# Tuning a nanobody against a glycine cleavage system H-like protein

The target is the glycine cleavage system H-like protein of *Staphylococcus aureus*.

Target sequence: MKKLANYLWVEKVGDLYVFSMTPELQDDIGTVGYVEFVSPDEVKVDDEIVSIEASKTVIDVQTPLSGTIIERNTKAEEEPTILNSEKPEENWLFKLDDVDKEAFLALPEA

Starting nanobody, numbered sequentially rather than by an antibody scheme: DVQLVESGGGLVQPGGSLRLSCAASGRGFSDYYVGWFRQAPGKEREFIGAISPGGLIKYYALSEYGRFTISRDNSKNTLYLQMNSLRPEDTAVYYCAASRNIEGLLGVRADYWGQGTLVTVSS

The two are predicted to dock like this:
Amino acid sequence: MKKLANYLWVEKVGDLYVFSMTPELQDDIGTVGYVEFVSPDEVKVDDEIVSIEASKTVIDVQTPLSGTIIERNTKAEEEPTILNSEKPEENWLFKLDDVDKEAFLALPEA
Amino acid sequence: DVQLVESGGGLVQPGGSLRLSCAASGRGFSDYYVGWFRQAPGKEREFIGAISPGGLIKYYALSEYGRFTISRDNSKNTLYLQMNSLRPEDTAVYYCAASRNIEGLLGVRADYWGQGTLVTVSS
Repeated sequence: MKKLANYLWVEKVGDLYVFSMTPELQDDIGTVGYVEFVSPDEVKVDDEIVSIEASKTVIDVQTPLSGTIIERNTKAEEEPTILNSEKPEENWLFKLDDVDKEAFLALPEA
Repeated sequence: DVQLVESGGGLVQPGGSLRLSCAASGRGFSDYYVGWFRQAPGKEREFIGAISPGGLIKYYALSEYGRFTISRDNSKNTLYLQMNSLRPEDTAVYYCAASRNIEGLLGVRADYWGQGTLVTVSS
């Protein structure tokens, strides 16, 4: 099941919740030039997760869900333009565990 | 039809801090991208930052990243701008604005504008 939260894809994959770029967000910010993950592993709703500097603007991305970050796409810190990719294996941002399922289900459907 | 009113402007010394508020009335504040702009005398109105309807993505002008923090509280229909390390060059009228999409804010073509609040940074 895939959800949309402020132009991020949120998809439950097994027990994890995967957050990814969308084409709309990629178009809005332009070519990504710098990426920095800024959160601890345990996060709450509205905590800042990652800062992305792109050609049109700098964005700070916050989580819509509380939980524990299990994995970050740290390859993007080395190759920032992978976040402009159409490929799901490249344009993902982070994965959460320990998410409240009701909070996820309350997100808008994609 | 969203009505926007800025407050919190005033005189501040260089290096100081100031927090601006933008109170929204009317319908649908939580459905809009909202943002801050400024206009110094003789200059064009310029984008400072914006925040998505749910507050999950904050957008900043490339030149302003690091000193200013944008936030919103949808339960109070209010947008905020925290400005730190102020410089005389930050002297301007500050406007809040609302748009259905981020392109309207990044392009300085918002649907609704406040009337502005003056910030003066004087040495």

All structures and binding changes here are computed predictions, not measurements.

## CDR3 and target D28

Trial 1. If the binder is given E to H at position 103, it is predicted to bind the target worse. Binder E103 sits near target D28, which shares its negative charge, while histidine rests against D28 and hydrogen-bonds to it. That looks favorable, so the contacts do not explain the loss. The starting sequence remains the working design, the best so far and the basis for each comparison.

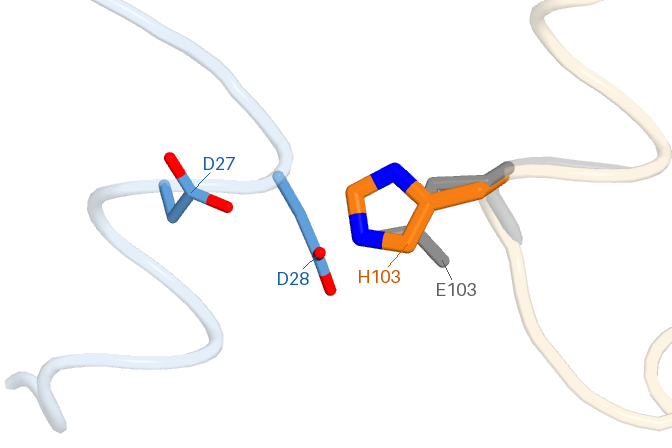
E to H at position 103 beside target D27 and D28, with the old side chain gray, the new one orange and target residues blue. The close-ups each come from a single predicted structure, whose polar contacts are dashed; a bond that most other predictions lack is treated as absent in the text.

Trial 2. In this binder, S to G at position 99, N to R at position 101 and E to R at position 103 together leave predicted binding about the same. Positions 99 and 101 make no lasting target contact before or after, and R103 only grazes target D28 despite their opposite charges. The mutations are not kept.

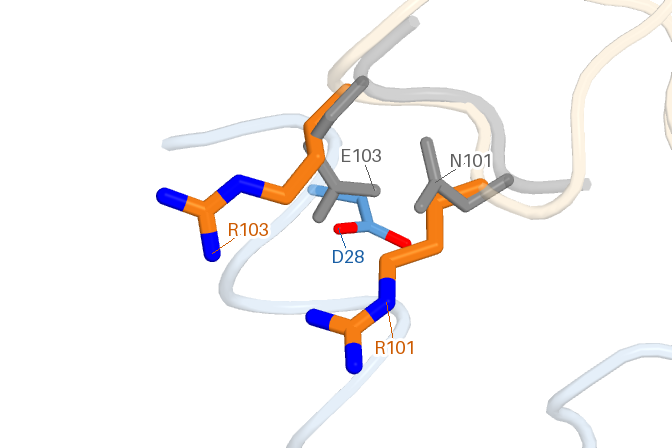
E to R at position 103 and N to R at position 101, with target D28.

## Across the CDR loops

Trial 3. The predicted effect of L to R at position 56 is a large reduction in binding. In CDR2, L56 lies against target A5, N6, Q62 and P64, and its backbone hydrogen-bonds to that of Q62. With arginine, the binder cannot be placed reliably. A long, charged side chain probably fits poorly where a compact hydrophobic one sits, and leucine stays.

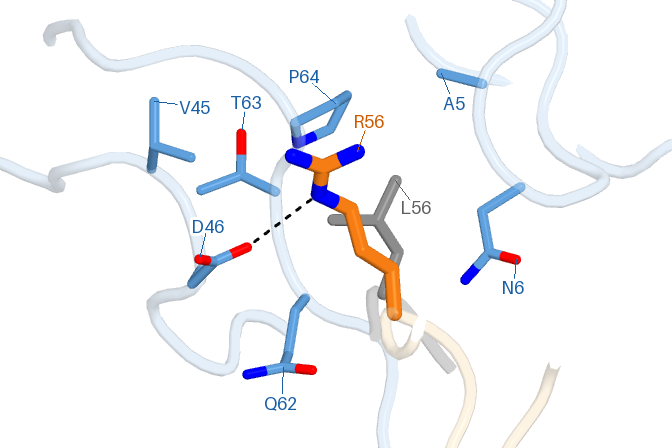
L to R at position 56, with target A5, N6, Q62 and P64.

Trial 4. The mutation L to H at position 106 is predicted to weaken binding. Either side chain at this CDR3 position only brushes target D28 and T57, and binder I57 gains a contact with target V61. These contacts offer no clear reason for the decline, and L106 stays.

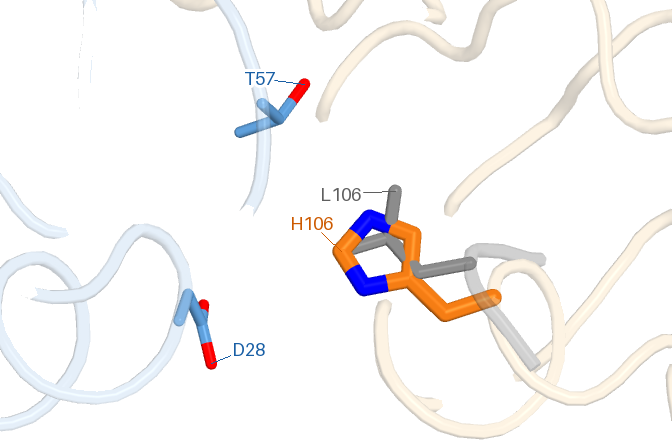
L to H at position 106, with target D28 and T57.

Trial 5. With G to N at position 54, I to N at position 57 and K to F at position 58, predicted engagement with the target fades sharply. In the working design's CDR2, G54 skims target N6, I57 sits against target L25 and I59, and K58 pairs its backbone with that of target D60. The variant has no dependable bound arrangement and is dropped. Making the hydrophobic I57 polar is a plausible cause, but the mutations are not tested separately.

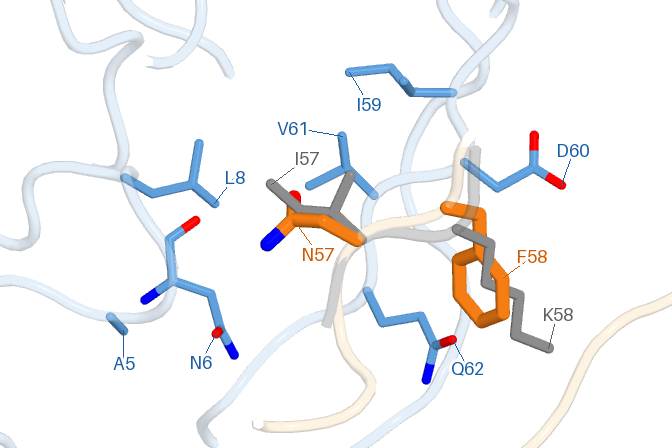
I to N at position 57 and K to F at position 58, laid onto the earlier design's pose, with target I59, D60, V61 and Q62.

Trial 6. I'd call R to G at position 100 neutral for predicted binding. Neither residue holds a contact with the target from this part of CDR3, which probably explains why so large a side chain is dispensable. The working design is unchanged.

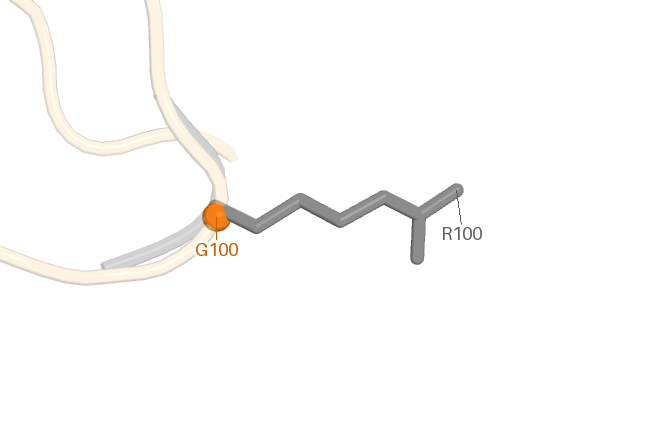
R to G at position 100, with no target residue close enough to draw.

Trial 7. Given Y to G at position 33, S to D at position 52 and Y to I at position 59, the binder is predicted to bind better. In CDR1, position 33 loses its contact with target Y7. In CDR2, D52 rests against target A5, whereas serine only grazed target N6. The new isoleucine keeps tyrosine's contact with target I59 and adds target Y7 and T57.

The binder also shifts: its L56 trades packing against target A5, N6 and Q62 for L4, and its I57 reaches target Y7 and L8. Removing bulky rings may let CDR2 settle differently, but no single mutation can take the credit. All three enter the working design.

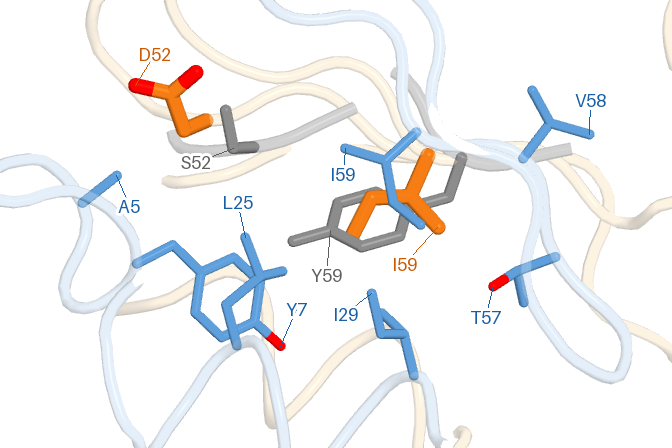
Y to I at position 59 and S to D at position 52, with target A5, Y7, T57 and I59.

## CDR2 near target L4 and P64

Trial 8. In this binder, L to G at position 56 greatly reduces predicted binding. Glycine keeps the backbone hydrogen bond to target Q62 but loses leucine's contacts with target L4, L8 and P64. Binder I57 also exchanges target L8 for N6, I59 and V61. Together with the arginine result, this suggests that the site needs hydrophobic bulk as well as backbone pairing. L56 stays.

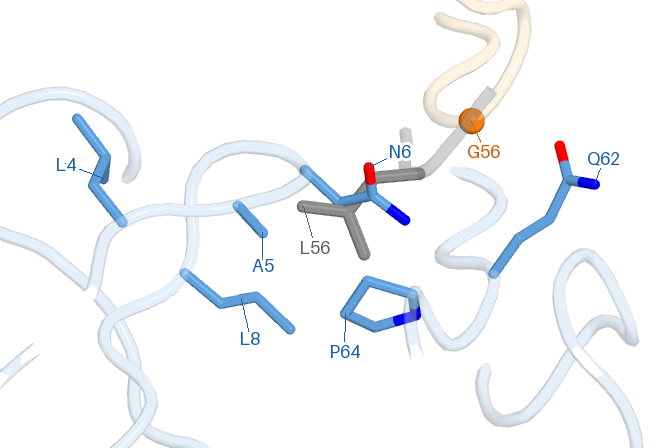
L to G at position 56, with target L4, L8, Q62 and P64.

Trial 9. The predicted effect of L to Q at position 56, I to E at position 59 and E to K at position 103 is a steep drop in binding. No trustworthy complex emerges, so the new contacts are unknown. Lysine removes the like charge near target D28, but the other mutations put polar groups where the binder met target L4, L8, P64, Y7 and I59. Those largely nonpolar surfaces probably repay little of the cost of shedding water, though the causes cannot be separated. The set is discarded.

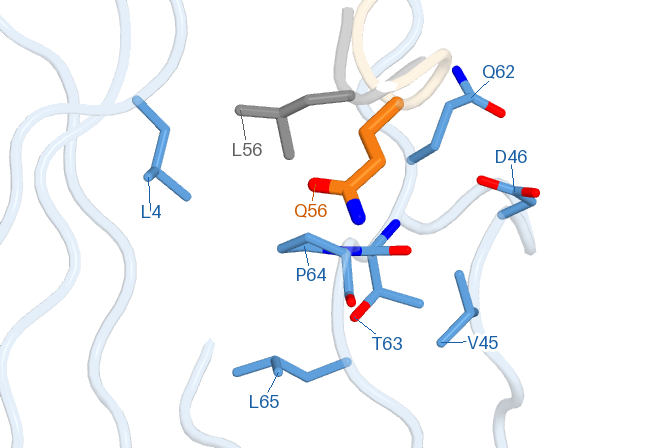
L to Q at position 56, laid onto the earlier design's pose, with target L4, Q62 and P64.

## Around target Y7, L25 and D28

Trial 10. The mutation L to D at position 106 is predicted to weaken binding greatly. In the working design L106 now leans on target D28, whereas aspartate holds no target contact. Binder I57 picks up target V61. A shorter side chain and repulsion from D28 could both contribute to the loss, and L106 stays.

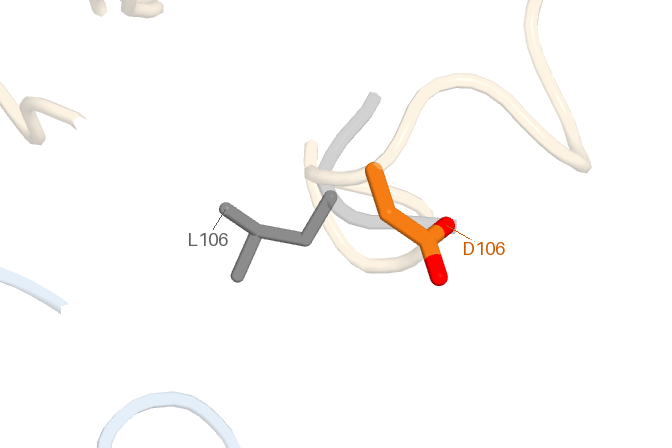
L to D at position 106, with the old binder laid onto the new pose and no target residue close enough to draw.

Trial 11. With E to Y at position 103, engagement is expected to fade. Tyrosine removes the like-charge pairing and lies against target Y7 and D28, while binder I57 adds target I59 and V61. As with histidine, attractive-looking contacts fail to account for the outcome. E103 stays.

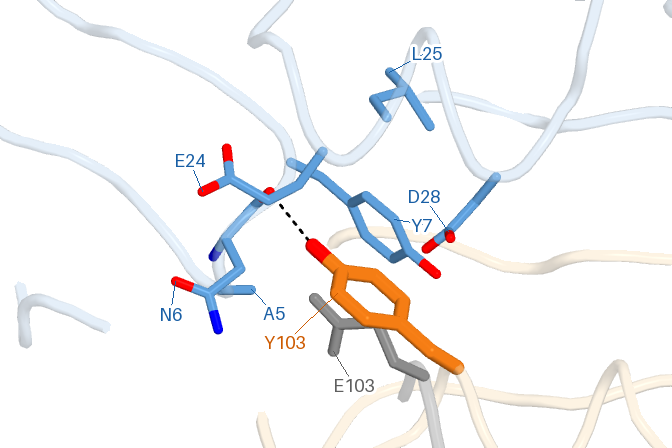
E to Y at position 103, with target Y7, L25 and D28.

Trial 12. I'd call I to F at position 57 a heavy loser for predicted binding. Isoleucine touches target Y7 and L8, while phenylalanine spreads across target N6, Y7, L25, I59 and V61. Meanwhile, binder L56 loses target L4. The larger ring may push its neighbor out of place, so it pays to look beyond the mutated residue. I57 stays.

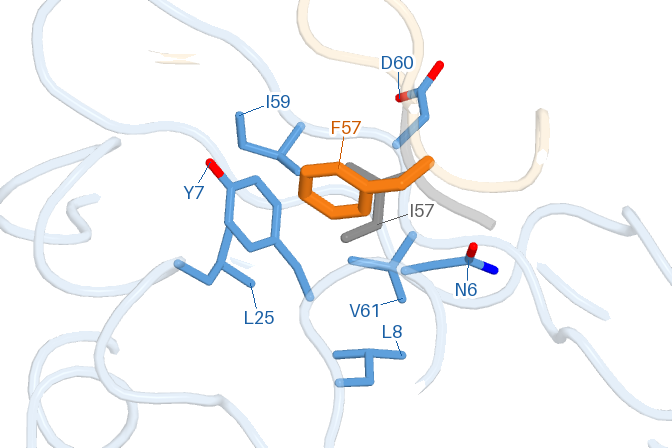
I to F at position 57, with target Y7, L8, L25, I59 and V61.

Trial 13. If the binder is given E to F at position 103, it is predicted to bind worse. In place of a charge near target D28, the ring covers target Y7, L25, D28 and I29. Binder D52 and G55 gain hydrogen bonds to target N6 and Q62, respectively. However, binder L56 loses target L4 and binder I57 loses target L8, which may outweigh the gains. The mutation is dropped.

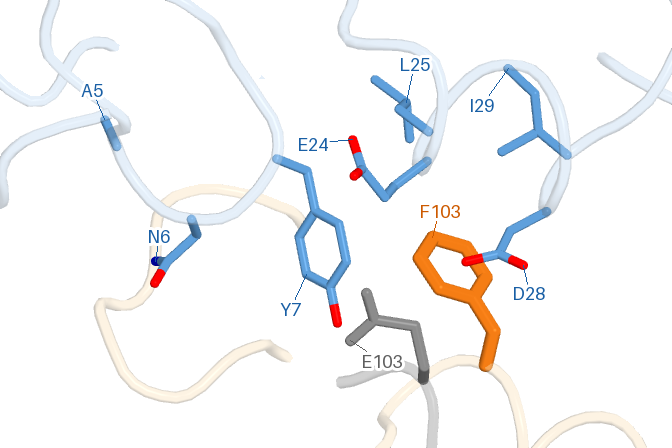
E to F at position 103, with target Y7, L25, D28 and I29.

## The CDR2 turn

Trial 14. In this binder, G to K at position 54 does not appreciably alter predicted binding. Glycine just skims target D46, while lysine reaches target P108, near the chain's end. Such a peripheral contact probably adds little, and G54 stays.

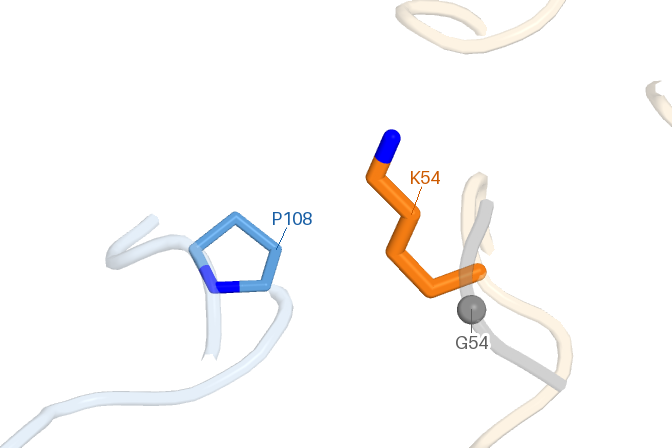
G to K at position 54, with target P108.

Trial 15. The predicted effect of G to N at position 55 is an improvement. Glycine hardly meets target D46 and Q62. Asparagine, whose amide can both donate and accept hydrogen bonds, bonds to each, and its backbone also bonds to Q62. Elsewhere, binder I57 gains target I59, and binder L62 gains target T57 while losing target E53 and a backbone bond to target K56. The new polar network plausibly drives the gain, and N55 joins the working design.

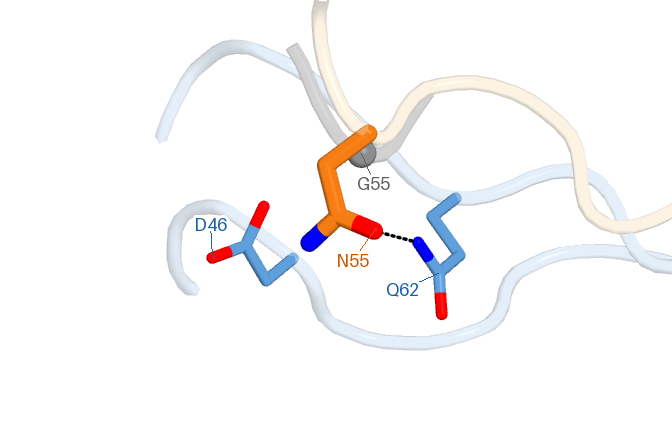
G to N at position 55, with target D46 and Q62.

## The target helix and neighboring strands

Trial 16. The mutation L to R at position 106 is predicted to leave binding essentially unchanged. Arginine replaces leucine's packing against target D28 with a hydrogen bond to that residue's backbone, and the backbone of binder Y60 gains a bond to target T57. This looks like an even trade, one that neither histidine nor aspartate offered. L106 stays.

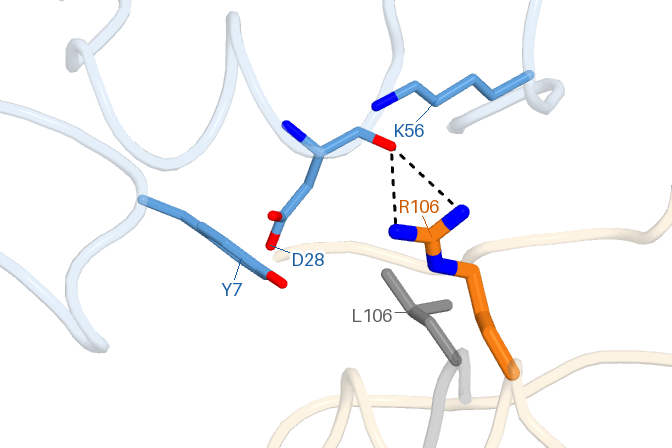
L to R at position 106, with target Y7, D28 and K56.

Trial 17. With I to Y at position 59, modelled engagement intensifies. Isoleucine touches target Y7, T57 and I59, whereas the restored tyrosine spans target L25 in the helix and target I59 in the strand. Binder Y60 gains a backbone hydrogen bond to target T57 and binder E103 settles against target D28, while binder D52 and I57 lose target A5 and L8, respectively.

The ring may suit this hydrophobic patch better, and Y59 is carried forward. The result also hints that the gain in trial 7 came from its other mutations, although the background has since changed.

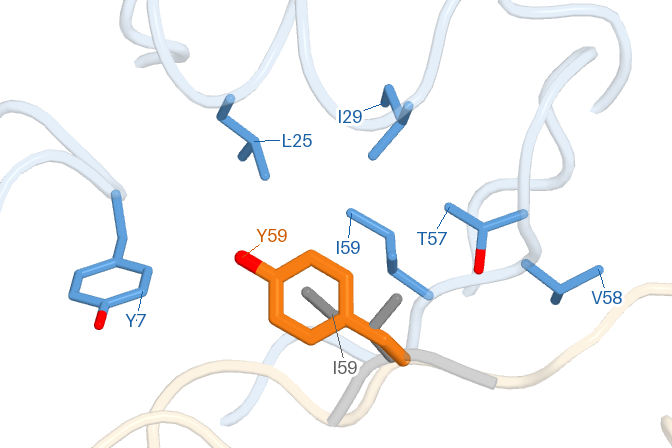
I to Y at position 59, with target Y7, L25, T57 and I59.

Trial 18. I'd call the combination of D to S at position 52, N to G at position 55 and G to A at position 104 a loser for predicted binding. Serine keeps the contact with target Y7 and adds a hydrogen bond to target N6, and position 104 has no stable contact either way. G55 keeps the backbone bond to target Q62 but lacks asparagine's side-chain bonds to target D46 and Q62. Nearby packing also rearranges. Given trial 15, losing N55 is the likeliest cause, though it is not isolated here. The set is not kept.

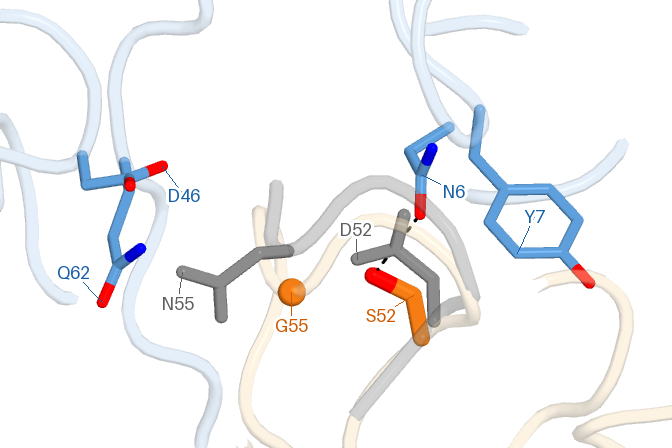
N to G at position 55 and D to S at position 52, with target N6, Y7, D46 and Q62.

## The whole interface

The best design overall comes from trial 17 and is predicted to bind far better than the start, with a confidently modelled interface. It carries Y to G at position 33, S to D at position 52 and G to N at position 55.

Final sequence: DVQLVESGGGLVQPGGSLRLSCAASGRGFSDYGVGWFRQAPGKEREFIGAIDPGNLIKYYALSEYGRFTISRDNSKNTLYLQMNSLRPEDTAVYYCAASRNIEGLLGVRADYWGQGTLVTVSS

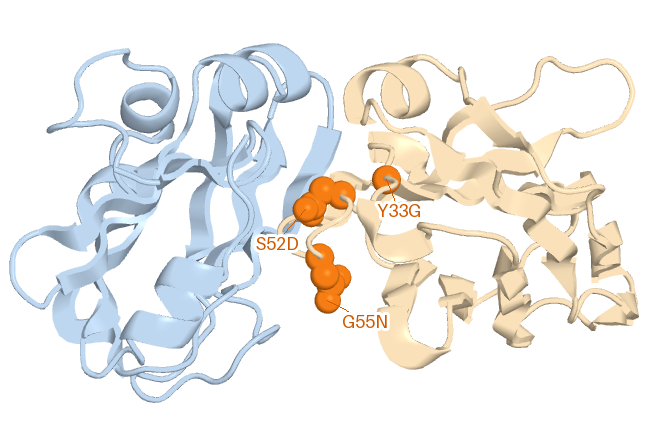
The final complex, with the target pale blue, the binder pale orange and side chains that differ from the start as orange spheres.

The predictions favor a binder whose CDR2 and adjoining framework run along a target strand, with the backbones of L56, K58 and Y60 bonded to target Q62, D60 and V58. On that base they favor leucine at 56 against target L4 and P64, isoleucine at 57 and tyrosine at 59 against target L25 and I59, and asparagine at 55 bonding to target D46 and Q62. Binder G33 and D52 are favored together, with their separate contributions unknown. In CDR3, position 106 accepts leucine or arginine, and no tested replacement improves on E103, despite its like-charged neighbor.

The predictions disfavor arginine or glycine at binder position 56, phenylalanine at 57, aromatic rings at 103, and histidine or aspartate at 106. Polar replacements for the hydrophobic side chains at 56, 57 and 59 also fare badly in combinations. Above all, the predictions favor preserving CDR2's backbone pairing and hydrophobic fit while adding hydrogen bonds at its turn.